# Nanobody variants against adenosylmethionine decarboxylase

The target was adenosylmethionine decarboxylase from Rhodobacterales.

Target sequence: MDQFIPGTHLLIDHRGGKGMTDAALLEKVMRGAAEAAGATVLSAHFHSFPDRAGVTGVLLLAESHISVHTWPEHDYAAFDIFVCGEGTGKKAADYLARALLPDWTQIRAVQRNHFSHPVS

Starting nanobody, numbered sequentially along its chain: EVQLVESGGGVVQPGGSLRLSCAASGFTIDGLNLYWYRQAAGIERELIASIGDDGKTDYVDSVKGRFTISRDNSENTMYLQMNSLRAEDTGLYYCATYAKPGIRSKAVWGQGTLVTVSS

In silico complex, binder last:
């Protein structure tokens, strides 16, 4: 029986980027990232914390989701991109970087529903 | 040392043309997406053109049909051909990429080349 492979989950770290306290900008950019990946947006929920303490948000997609949480006091933002299709998540990640202009990025990819044997 | 260096800027009349170059050293551009940004006085940098590692290009509406981005991986150089220049194209032009000097990608920016369009 073939194993269902739903796709790759990208865990993205940005340091030094724009939008750390700007929920409207983050939503606009994340909608653009979804479009770059060919994903269909169903709804969006974003919350700005008081006193410019950051933003948390999620973009619900027909194909999965994109989320963000920012820590302006650490000049840091975490994004999660989970979309199906080979290479489509990378397009969304590239869009985030060229729009938000972080000084540094790190991307870790986790293939979902992929099991490896423990070393015994 | 990881570096991008722009060249080709100058003073030109409206309707004129310039070709900008962006040479990389200390890393290869092969496999990377490459970008041109422009910054007018008192304004934040704006992305104007991009070219992917697959050669696919994208442009903002204000430069579509007038500017052409290209890359030559063998020369480790990206170009921006600017035609039908207008006064509003005046500004500093930066090339940028995210180079991978380890497990992270670092933003690499050139110092900028000045384009002045005046009549």
């Amino acid at each position: 029986m073939d194993q269902f492979i739903p796709g790759t989950h990208l865990l993205i770290d940005h340091r030094g980027g724009k939008g750390m306290t700007d929920a409207a900008l983050l939503e606009k950019v994340m909608r653009g990232a979804a479009e770059a990946a060919g994903a269909t947006v169903l709804s969006a929920h974003f919350h700005s914390f008081p006193d410019r303490a950051g933003v948390t948000g999620v973009l619900l997609l027909a194909e999965s989701h994109i989320s963000v949480h920012t820590w302006p006091e650490h000049d840091y933002a975490a994004f999660d991109i989970f979309v199906c299709g080979e290479g489509t998540g990378k397009k969304a990640a590239d869009y985030l970087a060229r729009a938000l202009l972080p000084d540094w990025t790190q991307i870790r990819a986790v293939q979902r529903n992929h099991f490896s044997h423990p070393v015994s | 040392e990881v570096q991008l260096v722009e060249s080709g800027g100058g003073v030109v009349q409206p309707g004129g043309s310039l070709r900008l170059s962006c040479a990389a050293s200390g890393f290869t551009i092969d496999g990377l997406n490459l970008y041109w940004y422009r910054q007018a006085a008192g304004i934040e940098r704006e992305l104007i053109a991009s070219i992917g590692d697959d050669g696919k290009t994208d442009y903002v509406d204000s430069v579509k049909g007038r500017f052409t981005i290209s890359r030559d991986n063998s020369e480790n150089t990206m170009y921006l051909q600017m035609n039908s220049l207008r006064a509003e194209d005046t500004g500093l032009y930066y090339c940028a990429t995210y180079a991978k000097p380890g497990i992270r990608s670092k933003a690499v920016w050139g110092q900028g080349t000045l384009v002045t369009v005046s009549s």

All structures and binding effects described here were computed, not measured.

## Y35L

Leucine replaced the binder's Y35, a CDR1 tyrosine that lay against target R98. Predicted affinity was lower than for the starting design, which remained the baseline. The mutant could not be placed reliably on the target; leucine may have lacked the flat face that a ring offers an arginine.

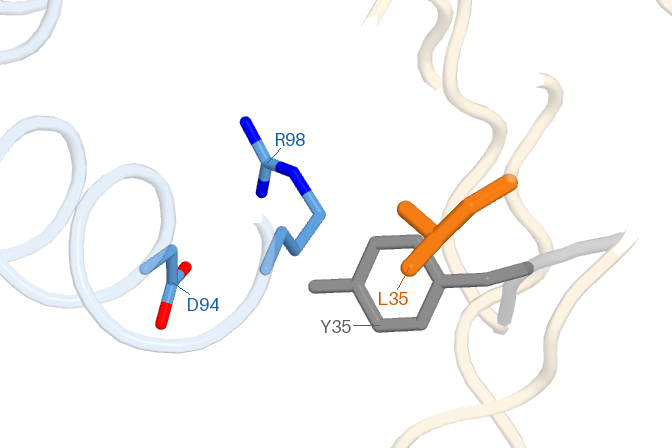
Y35L, with the old side chain in gray, the new in orange, and target D94 and R98 in blue. Each close-up shows one of several predicted models, with close polar atoms joined by dashes; a bond that most other predictions lack is treated as absent in the text.

## Y98R and S105N

This mutant changed two CDR3 residues. Y98 had hydrogen-bonded to the backbone of target A97 and P102 and touched both, along with T105, while binder S105 had paired backbones with target T105. The pair ranked worse and was dropped. No dependable complex emerged, and the cost could not be divided between the mutations.

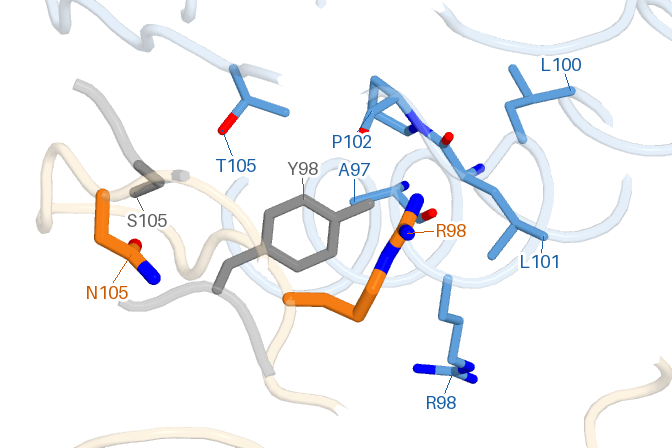
Y98R and S105N laid onto the baseline pose, near target A97, P102 and T105.

## A107Y

In CDR3, A107 rested against target D103 and shared a backbone hydrogen bond with it. With tyrosine there, the nanobody was a poorer predicted binder, so alanine stayed. The binding mode was uncertain, but the ring may have been too bulky for the space.

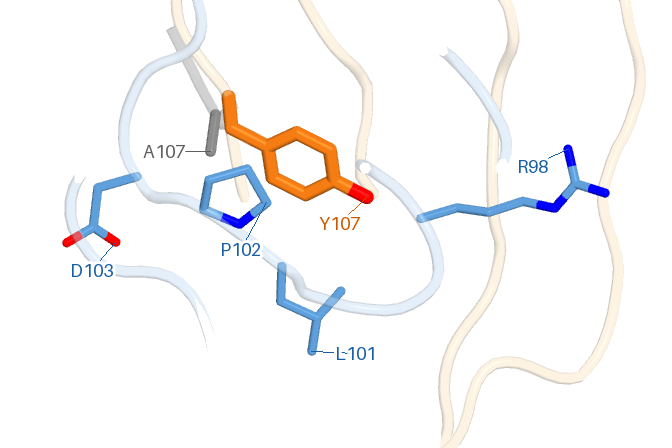
A107Y superimposed on the baseline pose, with target R98, L101, P102 and D103.

## A107L

The same alanine, whose partner was target D103, was changed to leucine. This mutant scored far above the starting design and became the baseline. L107 kept both interactions with D103 and also reached target L101. Leucine probably covered a hydrophobic patch beyond alanine's reach, in a shape that fitted where tyrosine's did not.

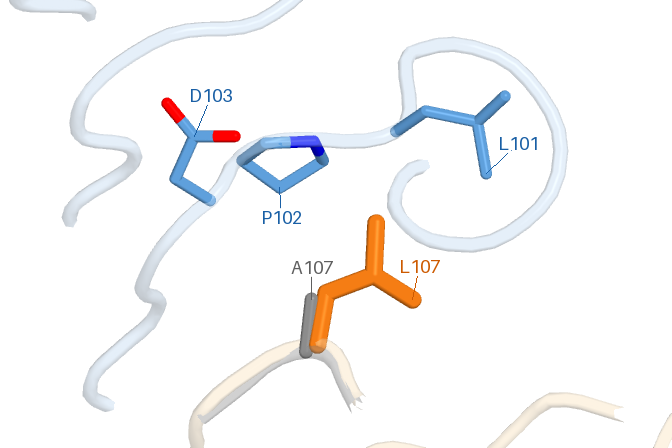
A107L beside target L101, P102 and D103.

## S105Y

Tyrosine took the place of CDR3 S105, the backbone partner of target T105. Predicted affinity was essentially unchanged, and serine was retained. Y105 preserved the hydrogen bond and leaned against T105, while binder Y35 gained contact with target D94. The extra contacts apparently brought little net benefit.

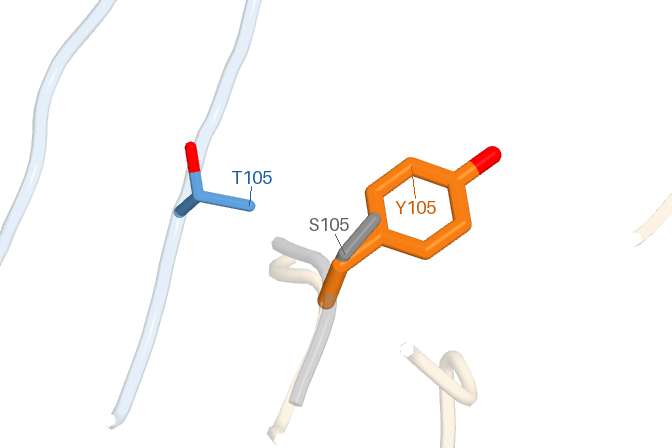
S105Y next to target T105.

## Y98E

Glutamate was substituted for binder Y98, which had nestled among target A97, P102 and T105. The change was computed to be highly unfavorable and was not kept. Modelling gave no trustworthy arrangement of the chains. A carboxylate would probably be costly to bury here and, unlike tyrosine's hydroxyl, could not donate a hydrogen bond to the target backbone.

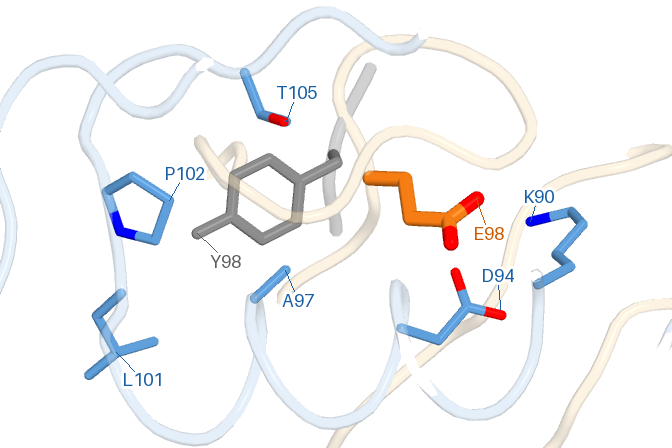
Y98E laid onto the baseline pose, among target residues including A97, P102 and T105.

## Y98N and L107D

In CDR3, asparagine replaced Y98, with its bonds to the target backbone, and aspartate replaced L107, which had touched target L101 and D103. The mutant ranked far worse than the baseline, and its pose was unresolved. Losing nonpolar surface at both sites was a plausible cause, although neither mutation was tested alone.

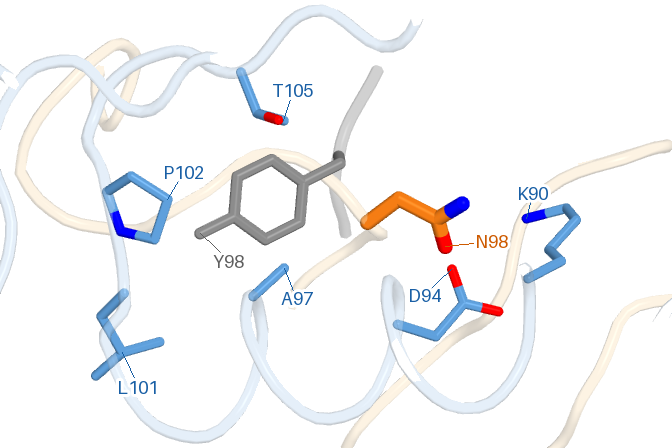
Y98N on the baseline pose, with target A97, L101, P102 and T105 nearby.

## Y35M

Binder Y35, still lying against target R98, was exchanged for methionine. Predicted affinity was much lower, and the baseline stood. No contacts could be assigned with confidence, but the result suggested that a flexible hydrophobic chain was no substitute for tyrosine.

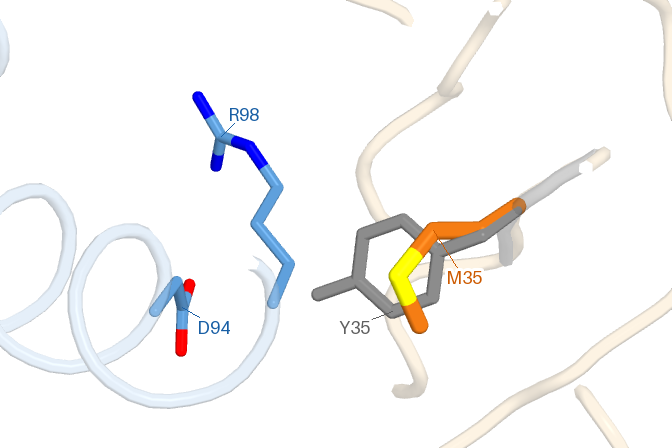
Y35M overlaid on the baseline pose, beside target D94 and R98.

## Y35K

Lysine was placed at the same CDR1 site, removing the ring that met target R98. This mutant scored far below the baseline and had no well-defined position on the target. Repulsion from R98 may have compounded the loss of the ring, though uncharged replacements had also fared poorly.

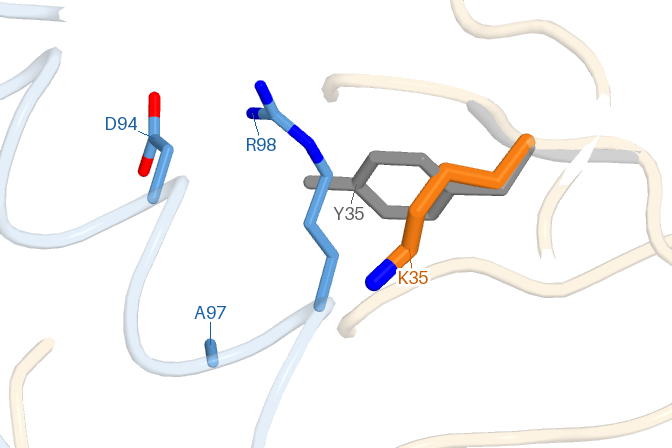
Y35K set on the baseline pose, with target D94, A97 and R98.

## Y35A and R104Y

Alanine replaced binder Y35, the neighbor of target R98, and tyrosine replaced CDR3 R104, which had contacted target W104 and Q106 while sitting near the positive target R15. The result was a far poorer predicted binder, and neither mutation was carried forward. The model was too uncertain to interpret. Any relief of charge repulsion may have been outweighed by losing Y35, but the effect of R104Y itself remained unknown.

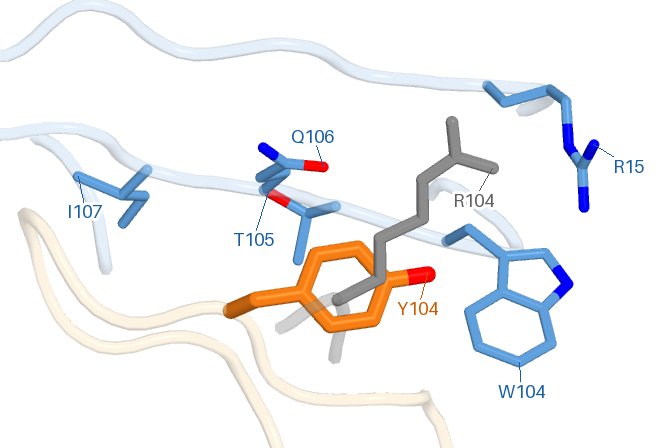
R104Y laid onto the baseline pose, near target R15, W104 and Q106.

## Y35S

Serine at binder position 35 retained a hydroxyl but removed the ring that had rested on target R98. The mutation was computed to be strongly unfavorable, so tyrosine stayed. No reliable interface was obtained. Presumably a hydroxyl on so short a side chain supplied neither the reach nor the surface of tyrosine.

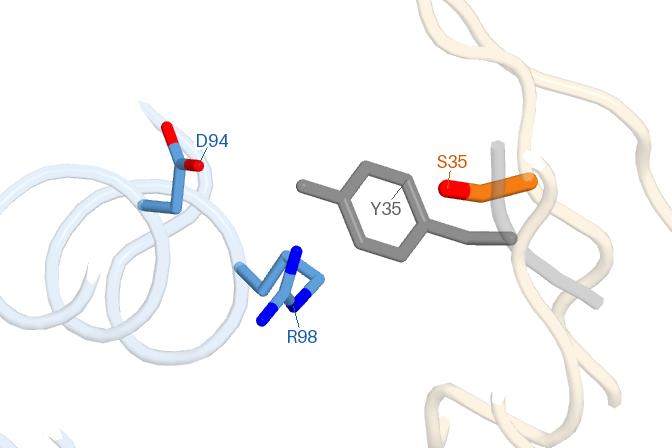
Y35S with target D94 and R98.

## S105K

Binder S105, hydrogen-bonded through its backbone to target T105, was mutated to lysine. The mutant ranked far worse and was set aside. Its placement was doubtful, and the known contacts did not explain the loss. Since tyrosine had been tolerated, charge seemed a likelier cause than size.

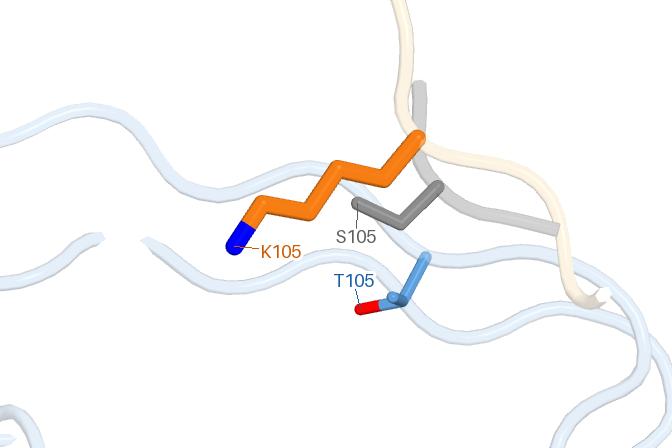
S105K alongside target T105.

## K56D and I103T

Aspartate replaced CDR2 K56, which had sat near the similarly charged target K91, and threonine replaced CDR3 I103, which had lain against target Q106. Predicted affinity was higher, and both mutations entered the baseline.

D56 formed a salt bridge with target K91, as did binder D54, while binder N33 and Y35 gained contact with target D94. The new T103 only grazed Q106. Turning repulsion into attraction was a plausible explanation, but no mutant separated the two changes.

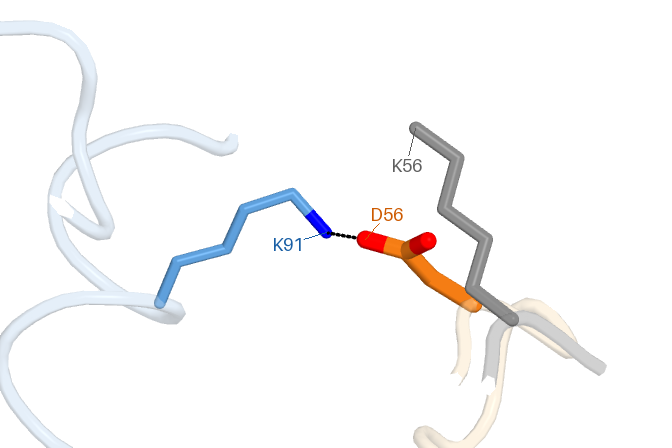
K56D facing target K91.

## S50Q and Y98I

CDR2 S50, in marginal contact with target R98, became glutamine, while binder Y98, bonded to the backbone of target A97 and P102, became isoleucine. Together they scored far below the baseline and were discarded. The complex could not be modelled with confidence. Isoleucine's lack of a ring and hydroxyl may have mattered, although crowding by glutamine could not be excluded.

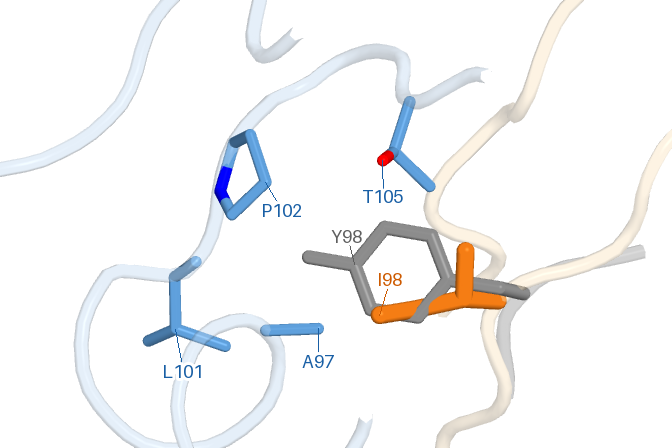
Y98I superimposed on the baseline pose, with target A97, L101, P102 and T105.

## P101R

Arginine was introduced in place of CDR3 P101, which had only brushed target W104. The mutant was a better predicted binder and became the baseline. R101 lay against W104, and binder T103 gained a hydrogen bond to target Q106, although binder S105 lost some contact with target T105. Arginine's long, flat-ended side chain probably suited the indole ring, and removing proline may also have let the loop adjust.

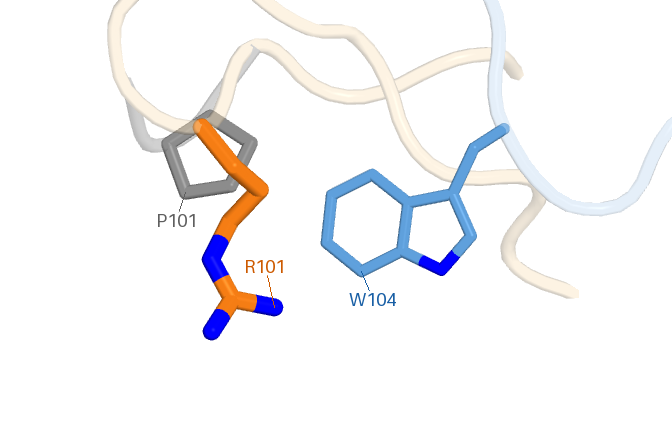
P101R beside target W104.

## K106P

Proline replaced K106, another CDR3 residue in contact with target W104. Predicted affinity was far lower, so lysine was kept. No convincing pose was found. The flanking binder residues, S105 and L107, had both bonded to the backbone of a target strand, and proline probably distorted that pairing as well as shortening the side chain.

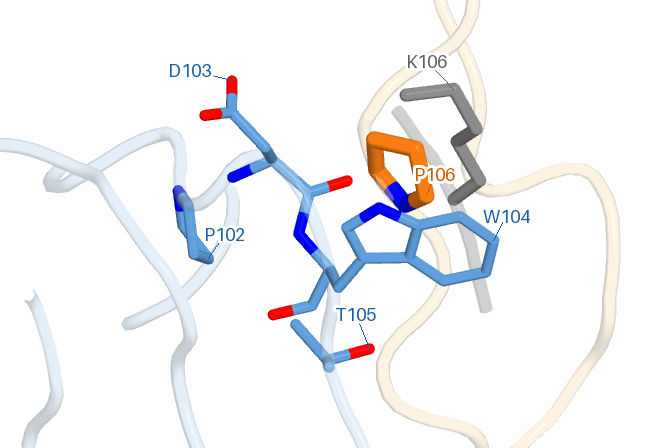
K106P laid onto the baseline pose, along target P102, D103, W104 and T105.

## L107Y

Binder L107, which touched target L101 and D103, was changed to tyrosine. The mutant ranked far worse than the baseline, and its geometry was uncertain. Together with A107Y, this suggested a site with room for leucine but not for a long, rigid ring with a polar tip.

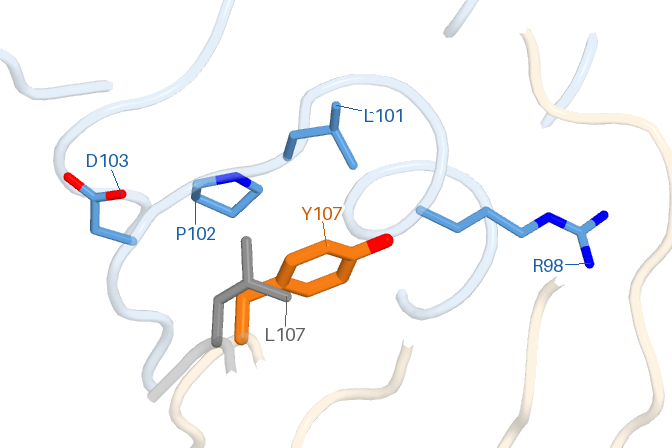
L107Y among target R98, L101, P102 and D103.

## Y35R

Arginine replaced binder Y35, which in this baseline contacted target D94 and R98 and hydrogen-bonded to D94. The substitution was computed to be very unfavorable and was rejected. Its contacts could not be established. Any attraction to D94 apparently failed to offset losing the ring and bringing a positive charge near R98.

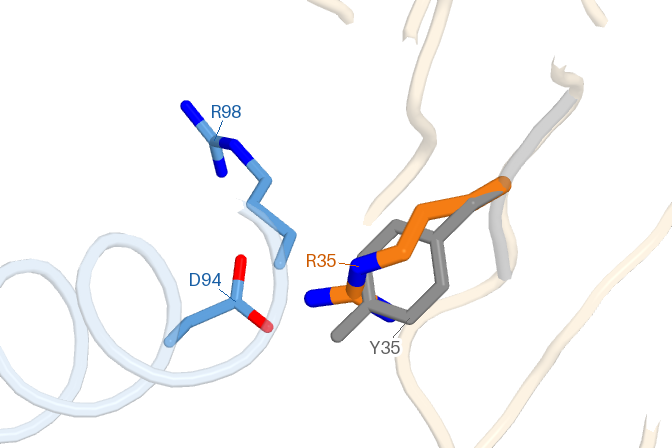
Y35R overlaid on the baseline pose, near target D94 and R98.

## The combined mutations

The best design carried K56D, P101R, I103T and A107L. Its predicted affinity was far higher than that of the starting nanobody, and its interface was modelled with confidence.

Final sequence: EVQLVESGGGVVQPGGSLRLSCAASGFTIDGLNLYWYRQAAGIERELIASIGDDGDTDYVDSVKGRFTISRDNSENTMYLQMNSLRAEDTGLYYCATYAKRGTRSKLVWGQGTLVTVSS

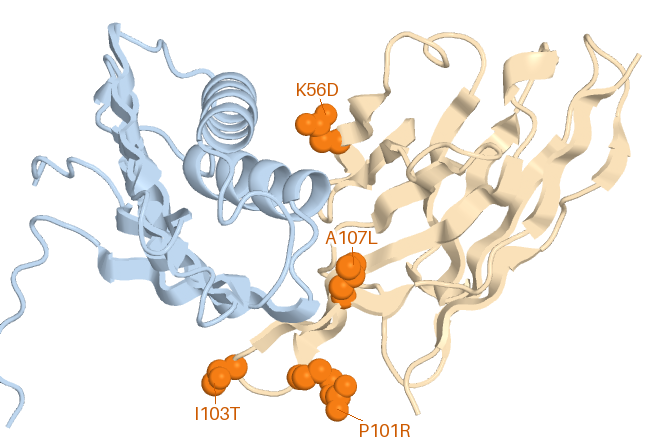
The final complex, with the target in pale blue, the binder in pale orange and the side chains that differ from the start as orange spheres.

## What the predictions favored

The predictions favored two binder tyrosines against the target helix and the loop after it. Y35 met target D94 and R98, and aliphatic, small and basic replacements all ranked worse. Y98 bonded to the backbone of target A97 and P102, and every mutant lacking it ranked worse, though only glutamate was tested alone. Framework residues Y37, L47 and W109 added contacts with target R98 or L101 but were never varied.

Along the target strand, the preferred CDR3 paired its backbone with target T105 and D103 through positions 105 and 107. Leucine was the best residue tried at 107, where it reached target L101, while 105 accepted serine or tyrosine. The long side chains of binder R101, R104 and K106 gathered around target W104, and binder T103 hydrogen-bonded to target Q106.

Opposite the basic residues of the helix, the best design presented an acidic CDR2, with D54 and D56 paired to target K91 and D58 to target R98, although D56 was assessed only together with T103. The predictions argued against replacing either tyrosine, and against lysine at binder position 105, proline at 106 or tyrosine at 107.